# Designing a minibinder against a Terrabacter DUF306 protein

The target was a DUF306 domain-containing protein from unclassified Terrabacter.

Target sequence: MPDAVVPGELEGTWRSLDQGSAEVLYTFRPDGRFERAEVMMQSRSSGTFEFDIGTKGVVDVTGPTLTLTPQGGVQTLHDPDSPSGSYDGRPLDDLSKETYRWSREGENLVLVGRFGAVTYEPMTQEAPR

Starting binder sequence: MKKEKKELIEKLLDEFEKELKKGKYKEIYAELIKEVLKNFKDPKTADKIIRLIFRFIIAVEKKPENPEYAKSAKAIIREIRKVLEEEEKKQ

The predicted pose of the binder on its target:
């Protein structure tokens, strides 16, 4: 049975706080895998514009340092105003490592990267009652 | 990447930044992404720029009035321009 690689404070699903048209979701699994979704959706009179990047890989946590090693991903673009420019599942070719410093701020997760901090709230997965 | 195509991407980036601050970026954003995908020989570089654009949107939409996010947005734009310049030198 694999030991937990990710601290419990990082484990779970996180959604970027103060969402506009773009959001980021992370899932950190105890076995040291991560998934990330970078999602942009915009309502238009012609339909819904959508741009997504889904990334999967492994995560290493050493003290306050969080290192992502992407192993694969896909991009999807749906432009209701330009069907010929739309695509599904374009493979992600940039699998470069990403390094962050992580911390907790109340219930939230803070990741500080090269271009500043992003704060994530824990994602609530409640079934309808 | 040819000089004309680089100039088109730079122009779209300038328009994107301007219109994003106004909240009117949907057509420019999609066009910018498509132009990047069409014009970069190295798909790894194209992916990098596209993720930078995504981070820029987050920084600008989240808090344009917050100085920390404004600094992040400026740093992201500088990085995109730097990547465009390095791609030009490879050609």
């Amino acid at each position: 049975m694999p030991d937990a690689v990710v601290p419990g404070e990082l484990e779970g699903t996180w959604r970027s706080l103060d969402q506009g048209s773009a959001e980021v979701l992370y899932t950190f699994r105890p076995d040291g895998r991560f998934e990330r979704a970078e999602v942009m959706m915009q309502s238009r009179s012609s339909g819904t514009f959508e741009f997504d990047i889904g990334t999967k890989g492994v995560v290493d946590v050493t003290g306050p340092t969080l290192t992502l090693t992407p192993q694969g991903g896909v991009q999807t673009l749906h432009d209701p105003d330009s069907p010929s420019g739309s695509y599904d599942g374009r493979p992600l070719d940039d699998l470069s490592k990403e390094t962050y410093r992580w911390s907790r701020e109340g219930e939230n997760l803070v990741l500080v990267g090269r271009f500043g901090a992003v704060t994530y709230e824990p994602m609530t997965q409640e079934a309808p009652r | 990447m040819k000089k004309e195509k680089k100039e088109l991407i730079e122009k779209l980036l300038d328009e994107f930044e301007k219109e994003l601050k106004k909240g009117k970026y949907k057509e420019i954003y999609a066009e910018l992404i498509k132009e990047v995908l069409k014009n970069f020989k190295d798909p790894k570089t194209a992916d990098k720029i596209i993720r930078l654009i995504f981070r820029f949107i987050i920084a600008v939409e989240k808090k344009p009035e917050n100085p920390e996010y404004a600094k992040s947005a400026k740093a992201i734009i500088r990085e995109i321009r730097k990547v465009l310049e390095e791609e030009e030198k490879k050609q």

Every structure and binding outcome described here was predicted by computation, and none was measured.

## The binder's helices 2 and 3

When Glu27 to Asp was introduced into the starting design, predicted binding was left essentially unchanged. This helix 2 glutamate had only grazed the target's Arg44, and the shorter aspartate only grazed the target's Gln42. With so little contact either way, the length of the side chain probably mattered little. The starting design remained the incumbent, the best design so far and the basis of the next mutant.

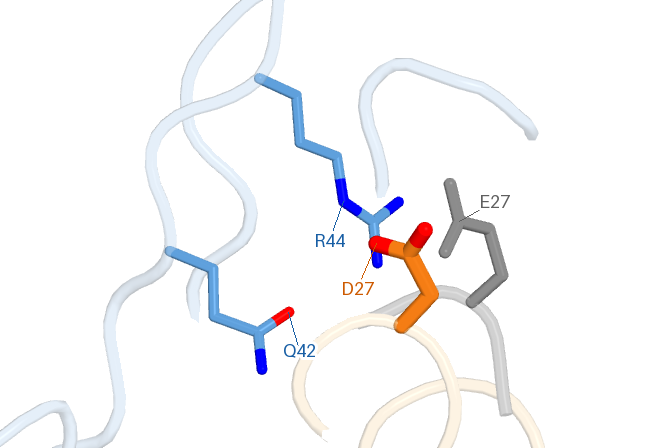
Glu27 to Asp, with the old side chain in gray, the new one in orange, and the target's Gln42 and Arg44 in blue. The close-ups each come from a single predicted structure, whose polar contacts are dashed; the description keeps to bonds found in a majority of the models.

The binder was next modified through Asp47 to Asn, and its predicted affinity fell. From helix 3, the aspartate had formed a salt bridge with the target's Arg90 and a hydrogen bond to its Gln75. Asparagine lost both, although it still hydrogen-bonded to the target backbone at Asp93 and Asp94. Since the two side chains are nearly the same shape, the negative charge was probably what counted, and Asp47 stayed.

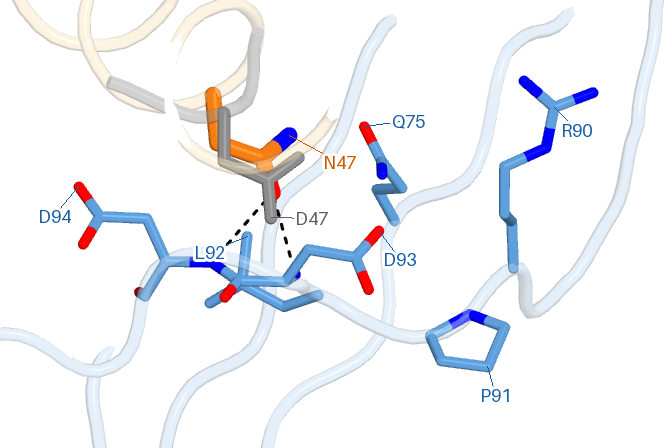
Asp47 to Asn, beside the target's Gln75 and its stretch from Arg90 to Asp94.

In silico, Tyr25 to Pro did not appreciably alter affinity. The helix 2 tyrosine had hydrogen-bonded to the target's Ser21 and rested against its Met40 and Gln42, whereas proline made no lasting contact. The contacts did not explain why this loss was tolerated. The incumbent stood.

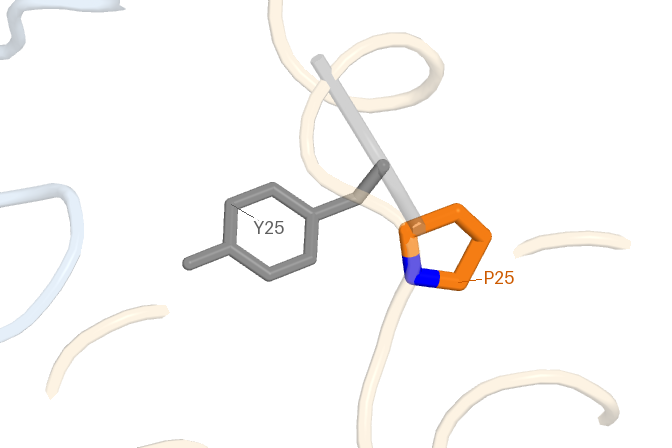
Tyr25 to Pro, with the old binder superimposed on the new pose and no target residue near enough to be drawn.

Given Pro43 to His, the binder was expected to bind the target no differently. Proline, in helix 3, had leaned on the target's Asp93. Histidine kept that contact, added a hydrogen bond to it and reached the target's Arg90. A new polar contact often only repays the cost of displacing water, which may have happened here. The edit was not kept.

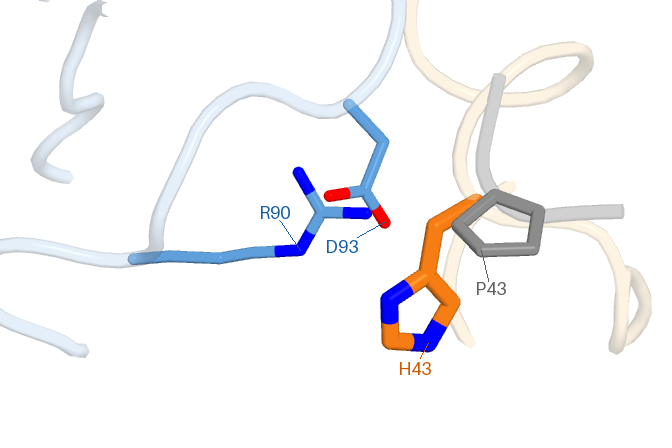
Pro43 to His, with the target's Arg90 and Asp93.

## Helix 4 and the two ends of helix 3

The next mutant carried Glu79 to Trp: modelled binding deteriorated versus the incumbent. Both side chains lay against the target's Arg114 and Phe115 from helix 4, but only glutamate could form a salt bridge with the arginine. A large aromatic surface apparently did not make up for that charge pair, so Glu79 was retained.

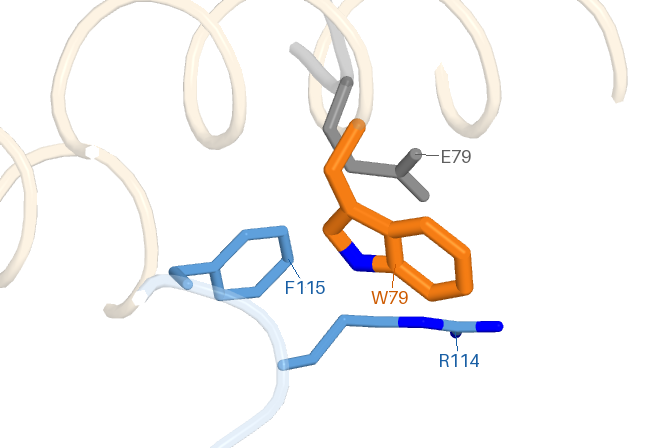
Glu79 to Trp, next to the target's Arg114 and Phe115.

When Ala46 to Asp was introduced into helix 3, predicted binding was weakened. Alanine had scarcely reached the target's Arg90, and aspartate formed a salt bridge with it. Farther away, the binder's Ile58 gained contact with the target's Val24 and Val118, but binder Phe54 left target Ala22, and binder Lys62 lost its hydrogen bond to the backbone of target Leu17. These losses, or the cost of placing another acid beside the binder's Asp47, may have outweighed the new bridge. The edit was dropped.

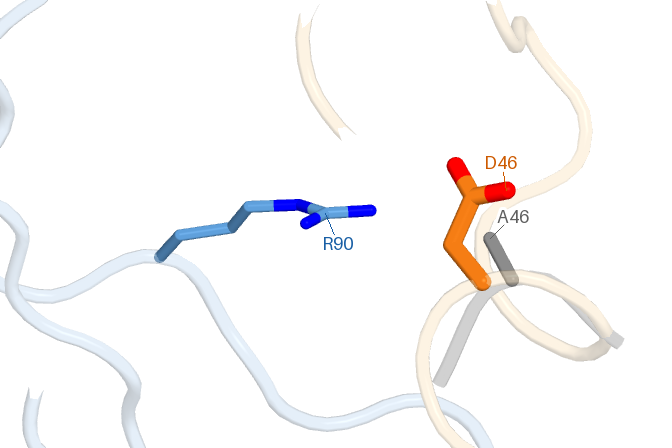
Ala46 to Asp, with the target's Arg90.

Glu61 to Val was the next modification, and computed affinity fell. At the far end of helix 3, glutamate had hydrogen-bonded to both the side chain and the backbone of the target's Ser21. Valine, whose side chain cannot make such bonds, merely brushed the serine, and the binder's Lys62 lost its bond to the target's Leu17. The glutamate appeared to secure this end of the helix, and it stayed.

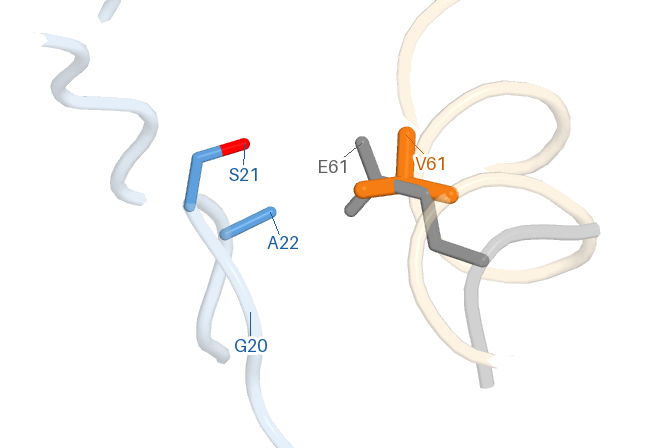
Glu61 to Val, beside the target's Gly20, Ser21 and Ala22.

In silico, Tyr69 to Met left affinity about where it was. Neither side chain made more than glancing contact with the target's Ala117, which suggested that this helix 4 position lay at the margin of the interface. The incumbent was unchanged.

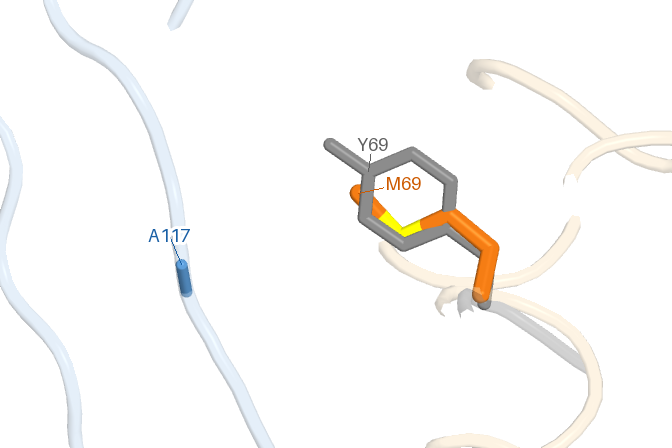
Tyr69 to Met, near the target's Ala117.

With Pro43 to Ala, the binder was predicted to bind much as before. Alanine sat against the target's Asp93 as proline had, while elsewhere the binder's Glu65 came near the like-charged target Asp18. Since proline, histidine and alanine all fared alike, position 43 seemed to ask little of its side chain. Proline remained.

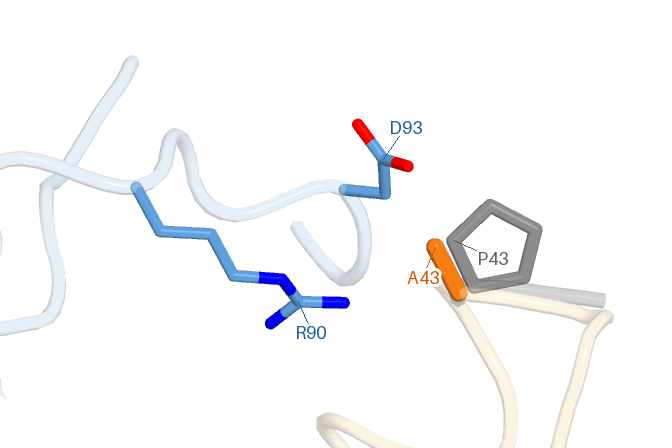
Pro43 to Ala, with the target's Arg90 and Asp93.

Then came Glu61 to Ser: predicted binding deteriorated versus the incumbent. Serine can form hydrogen bonds, but here it held no stable contact with the target. The contacts of binder Phe54 with target Ala22 and of binder Lys62 with target Leu17 also disappeared. Polarity alone was apparently not enough without the length to reach the target's Ser21, and the mutant was set aside.

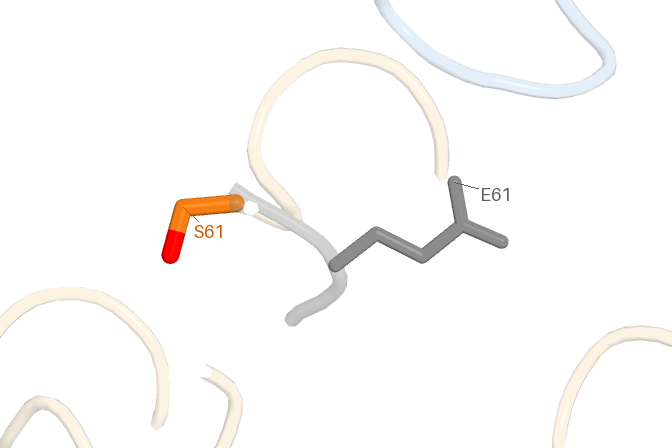
Glu61 to Ser, with the old binder overlaid on the new pose and no target residue close enough to show.

## Helix 2 and the target's strands

When Tyr29 to Phe was introduced into the incumbent, predicted binding improved. Both rings rested on the target's Met40, Phe49 and Phe51, a hydrophobic patch on its strands. The edit removed only a hydroxyl, a group that is costly to bury without a partner, so the plain ring plausibly suited the patch better.

Other contacts moved too, leaving the cause uncertain. Binder Arg51 met target Ile53, binder Lys48 approached the like-charged target Arg114, and binder Glu61 stopped packing against target Ser21. This mutant became the incumbent.

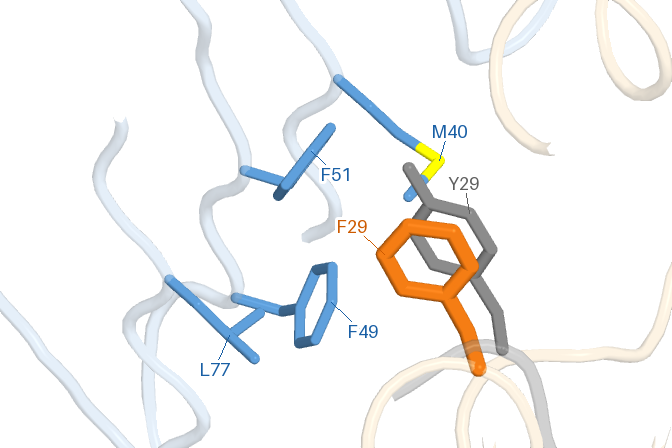
Tyr29 to Phe, among the target's Met40, Phe49, Phe51 and Leu77.

The new incumbent was modified through Lys26 to Glu, and its predicted affinity rose. Lysine had engaged the target's Arg44 through a backbone hydrogen bond, while carrying the same charge as that arginine. Glutamate formed a salt bridge with it and lay against the target's Gln42 and Phe49, so matching the charge was a likely source of the gain.

Among other shifts, binder Lys48 moved away from target Arg114 and onto target Asp94, while binder Ile57 lost touch with target Met40. Glu26 was carried forward with Phe29.

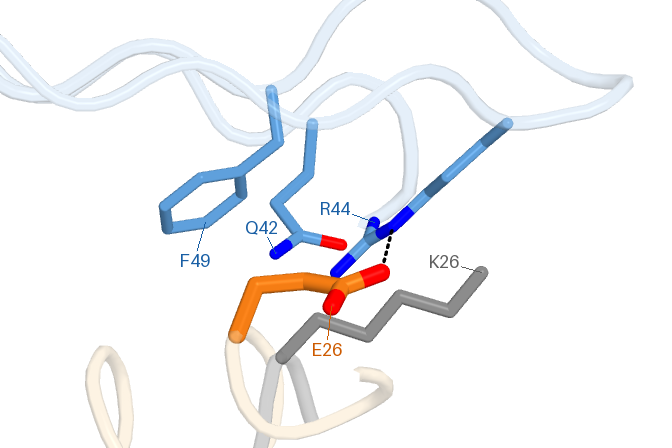
Lys26 to Glu, with the target's Gln42, Arg44 and Phe49.

## Helix 3 and the target's loops

In silico, Glu61 to Arg lowered affinity sharply. Arginine kept contact with the target's Gly20 but made neither hydrogen bond to its Ser21. Helix 2 was also disturbed: the binder's Tyr25 lost its hold on the target's Ser21 and Met40, and the binder's Glu26 bonded to that serine instead. Valine, serine and arginine had each given up the same bonds, which supported the inference that this loop favored a long hydrogen-bond acceptor. Glu61 was kept.

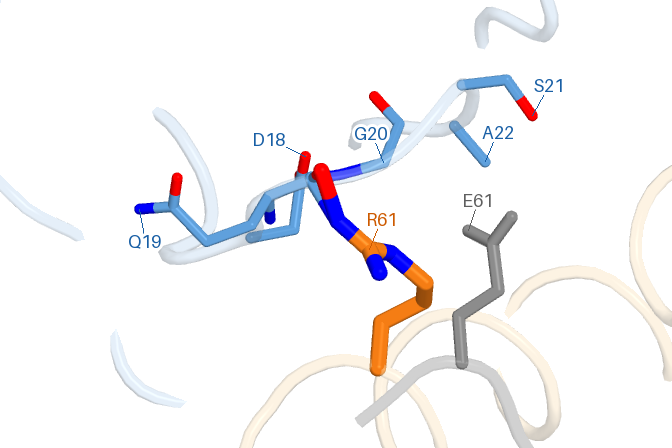
Glu61 to Arg, beside the target's stretch from Asp18 to Ala22.

Given Leu52 to Arg, the binder was expected to bind the target worse. Arginine still lay against the target's Phe115, as leucine had, but brought a positive charge close to the target's Arg114. Among other changes, binder Glu26 lost its salt bridge to target Arg44, while binder Lys34 gained one to target Asp79. Repulsion at a formerly nonpolar contact was a plausible cause, and leucine stayed.

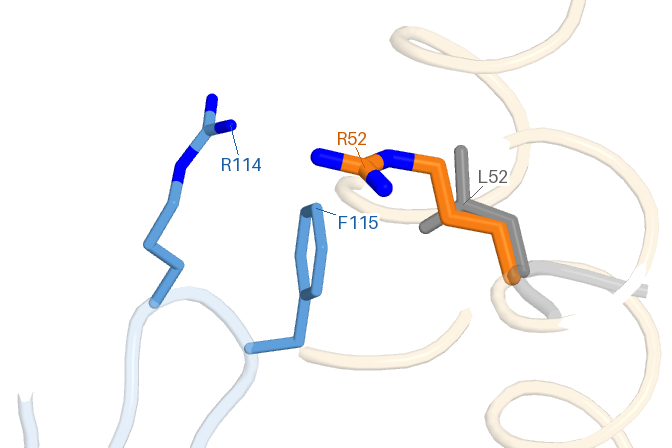
Leu52 to Arg, with the target's Arg114 and Phe115.

The next mutant carried Asp47 to Arg: modelled binding deteriorated greatly versus the incumbent. Arginine gained a salt bridge with the target's Asp93, where aspartate had faced a like charge, but it lost the hydrogen bonds to the target backbone at Asp93 and Asp94. The binder shifted on the target, and its Tyr25 parted from the target's Ser21 and Met40.

Taken with the asparagine mutant, this suggested that position 47 needed both a short side chain and a negative charge, even beside an acidic loop. The edit was discarded.

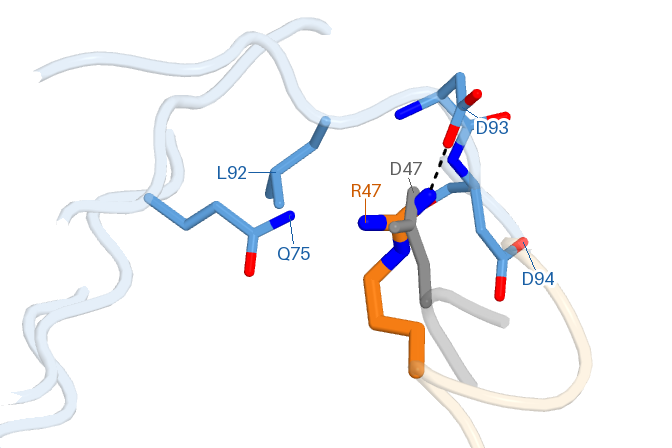
Asp47 to Arg, with the target's Gln75, Leu92, Asp93 and Asp94.

## Helix 2 beside the target's Phe49

When Ala30 to His was introduced into the incumbent, predicted binding improved. Alanine had touched only the target's Phe49. Histidine kept that contact and extended to the target's Leu77, Asp79 and Gly85, hydrogen-bonding to the aspartate and to the glycine's backbone. The ring appeared to fill unused space while finding partners for its polar atoms.

Elsewhere, binder Phe54 gained contact with target Val24, and binder Arg55 bonded to the backbone of target Phe115. The edit was kept.

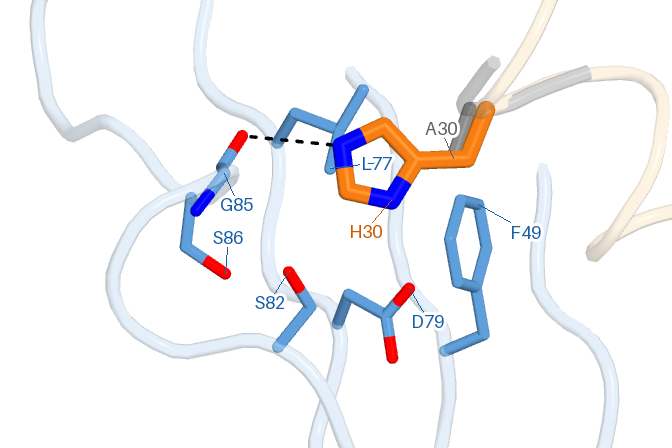
Ala30 to His, among the target's Phe49, Leu77, Asp79, Ser82, Gly85 and Ser86.

## The interface as a whole

The best design overall combined Tyr29 to Phe, Lys26 to Glu and Ala30 to His, all in helix 2. It was predicted to bind far better than the starting design, and its interface was modelled with confidence.

Final binder sequence: MKKEKKELIEKLLDEFEKELKKGKYEEIFHELIKEVLKNFKDPKTADKIIRLIFRFIIAVEKKPENPEYAKSAKAIIREIRKVLEEEEKKQ

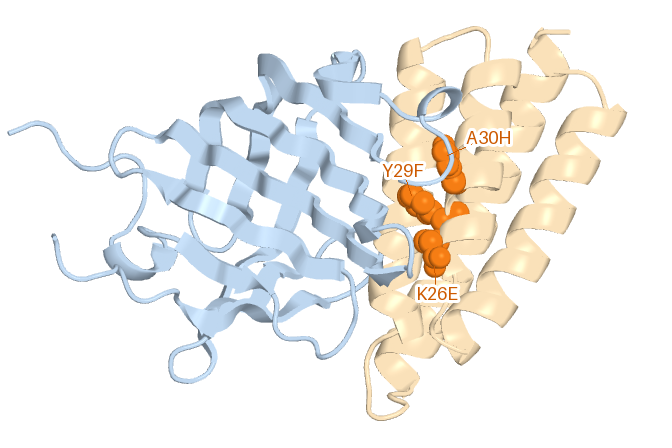
The final complex, with the target in pale blue, the binder in pale orange, and the side chains that differ from the start as orange spheres.

On binder helix 2, the predictions favored an acid at position 26 facing the target's Arg44, and a nonpolar aromatic ring at 29 on the target's Met40, Phe49 and Phe51. At 30 they favored a ring able to both pack and hydrogen-bond, reaching the target's Asp79 and Gly85.

On helices 3 and 4, they favored keeping Asp47 against the target's Arg90 and the loop after it, Glu61 on the target's Ser21, nonpolar Leu52 on its Phe115, and Glu79 paired with its Arg114. The binder's Arg51 and Phe54 also engaged the target's strands, through salt bridges and packing respectively, but were never edited. Binder positions 25, 27, 43 and 69 tolerated the edits tried.

The predictions argued against replacing the binder's acids at 47, 61 and 79, adding an acid at 46, or placing a positive charge at 52. Above all, they disfavored arginine at 47 or 61, where the original acids hydrogen-bonded to the backbone of the target's loops.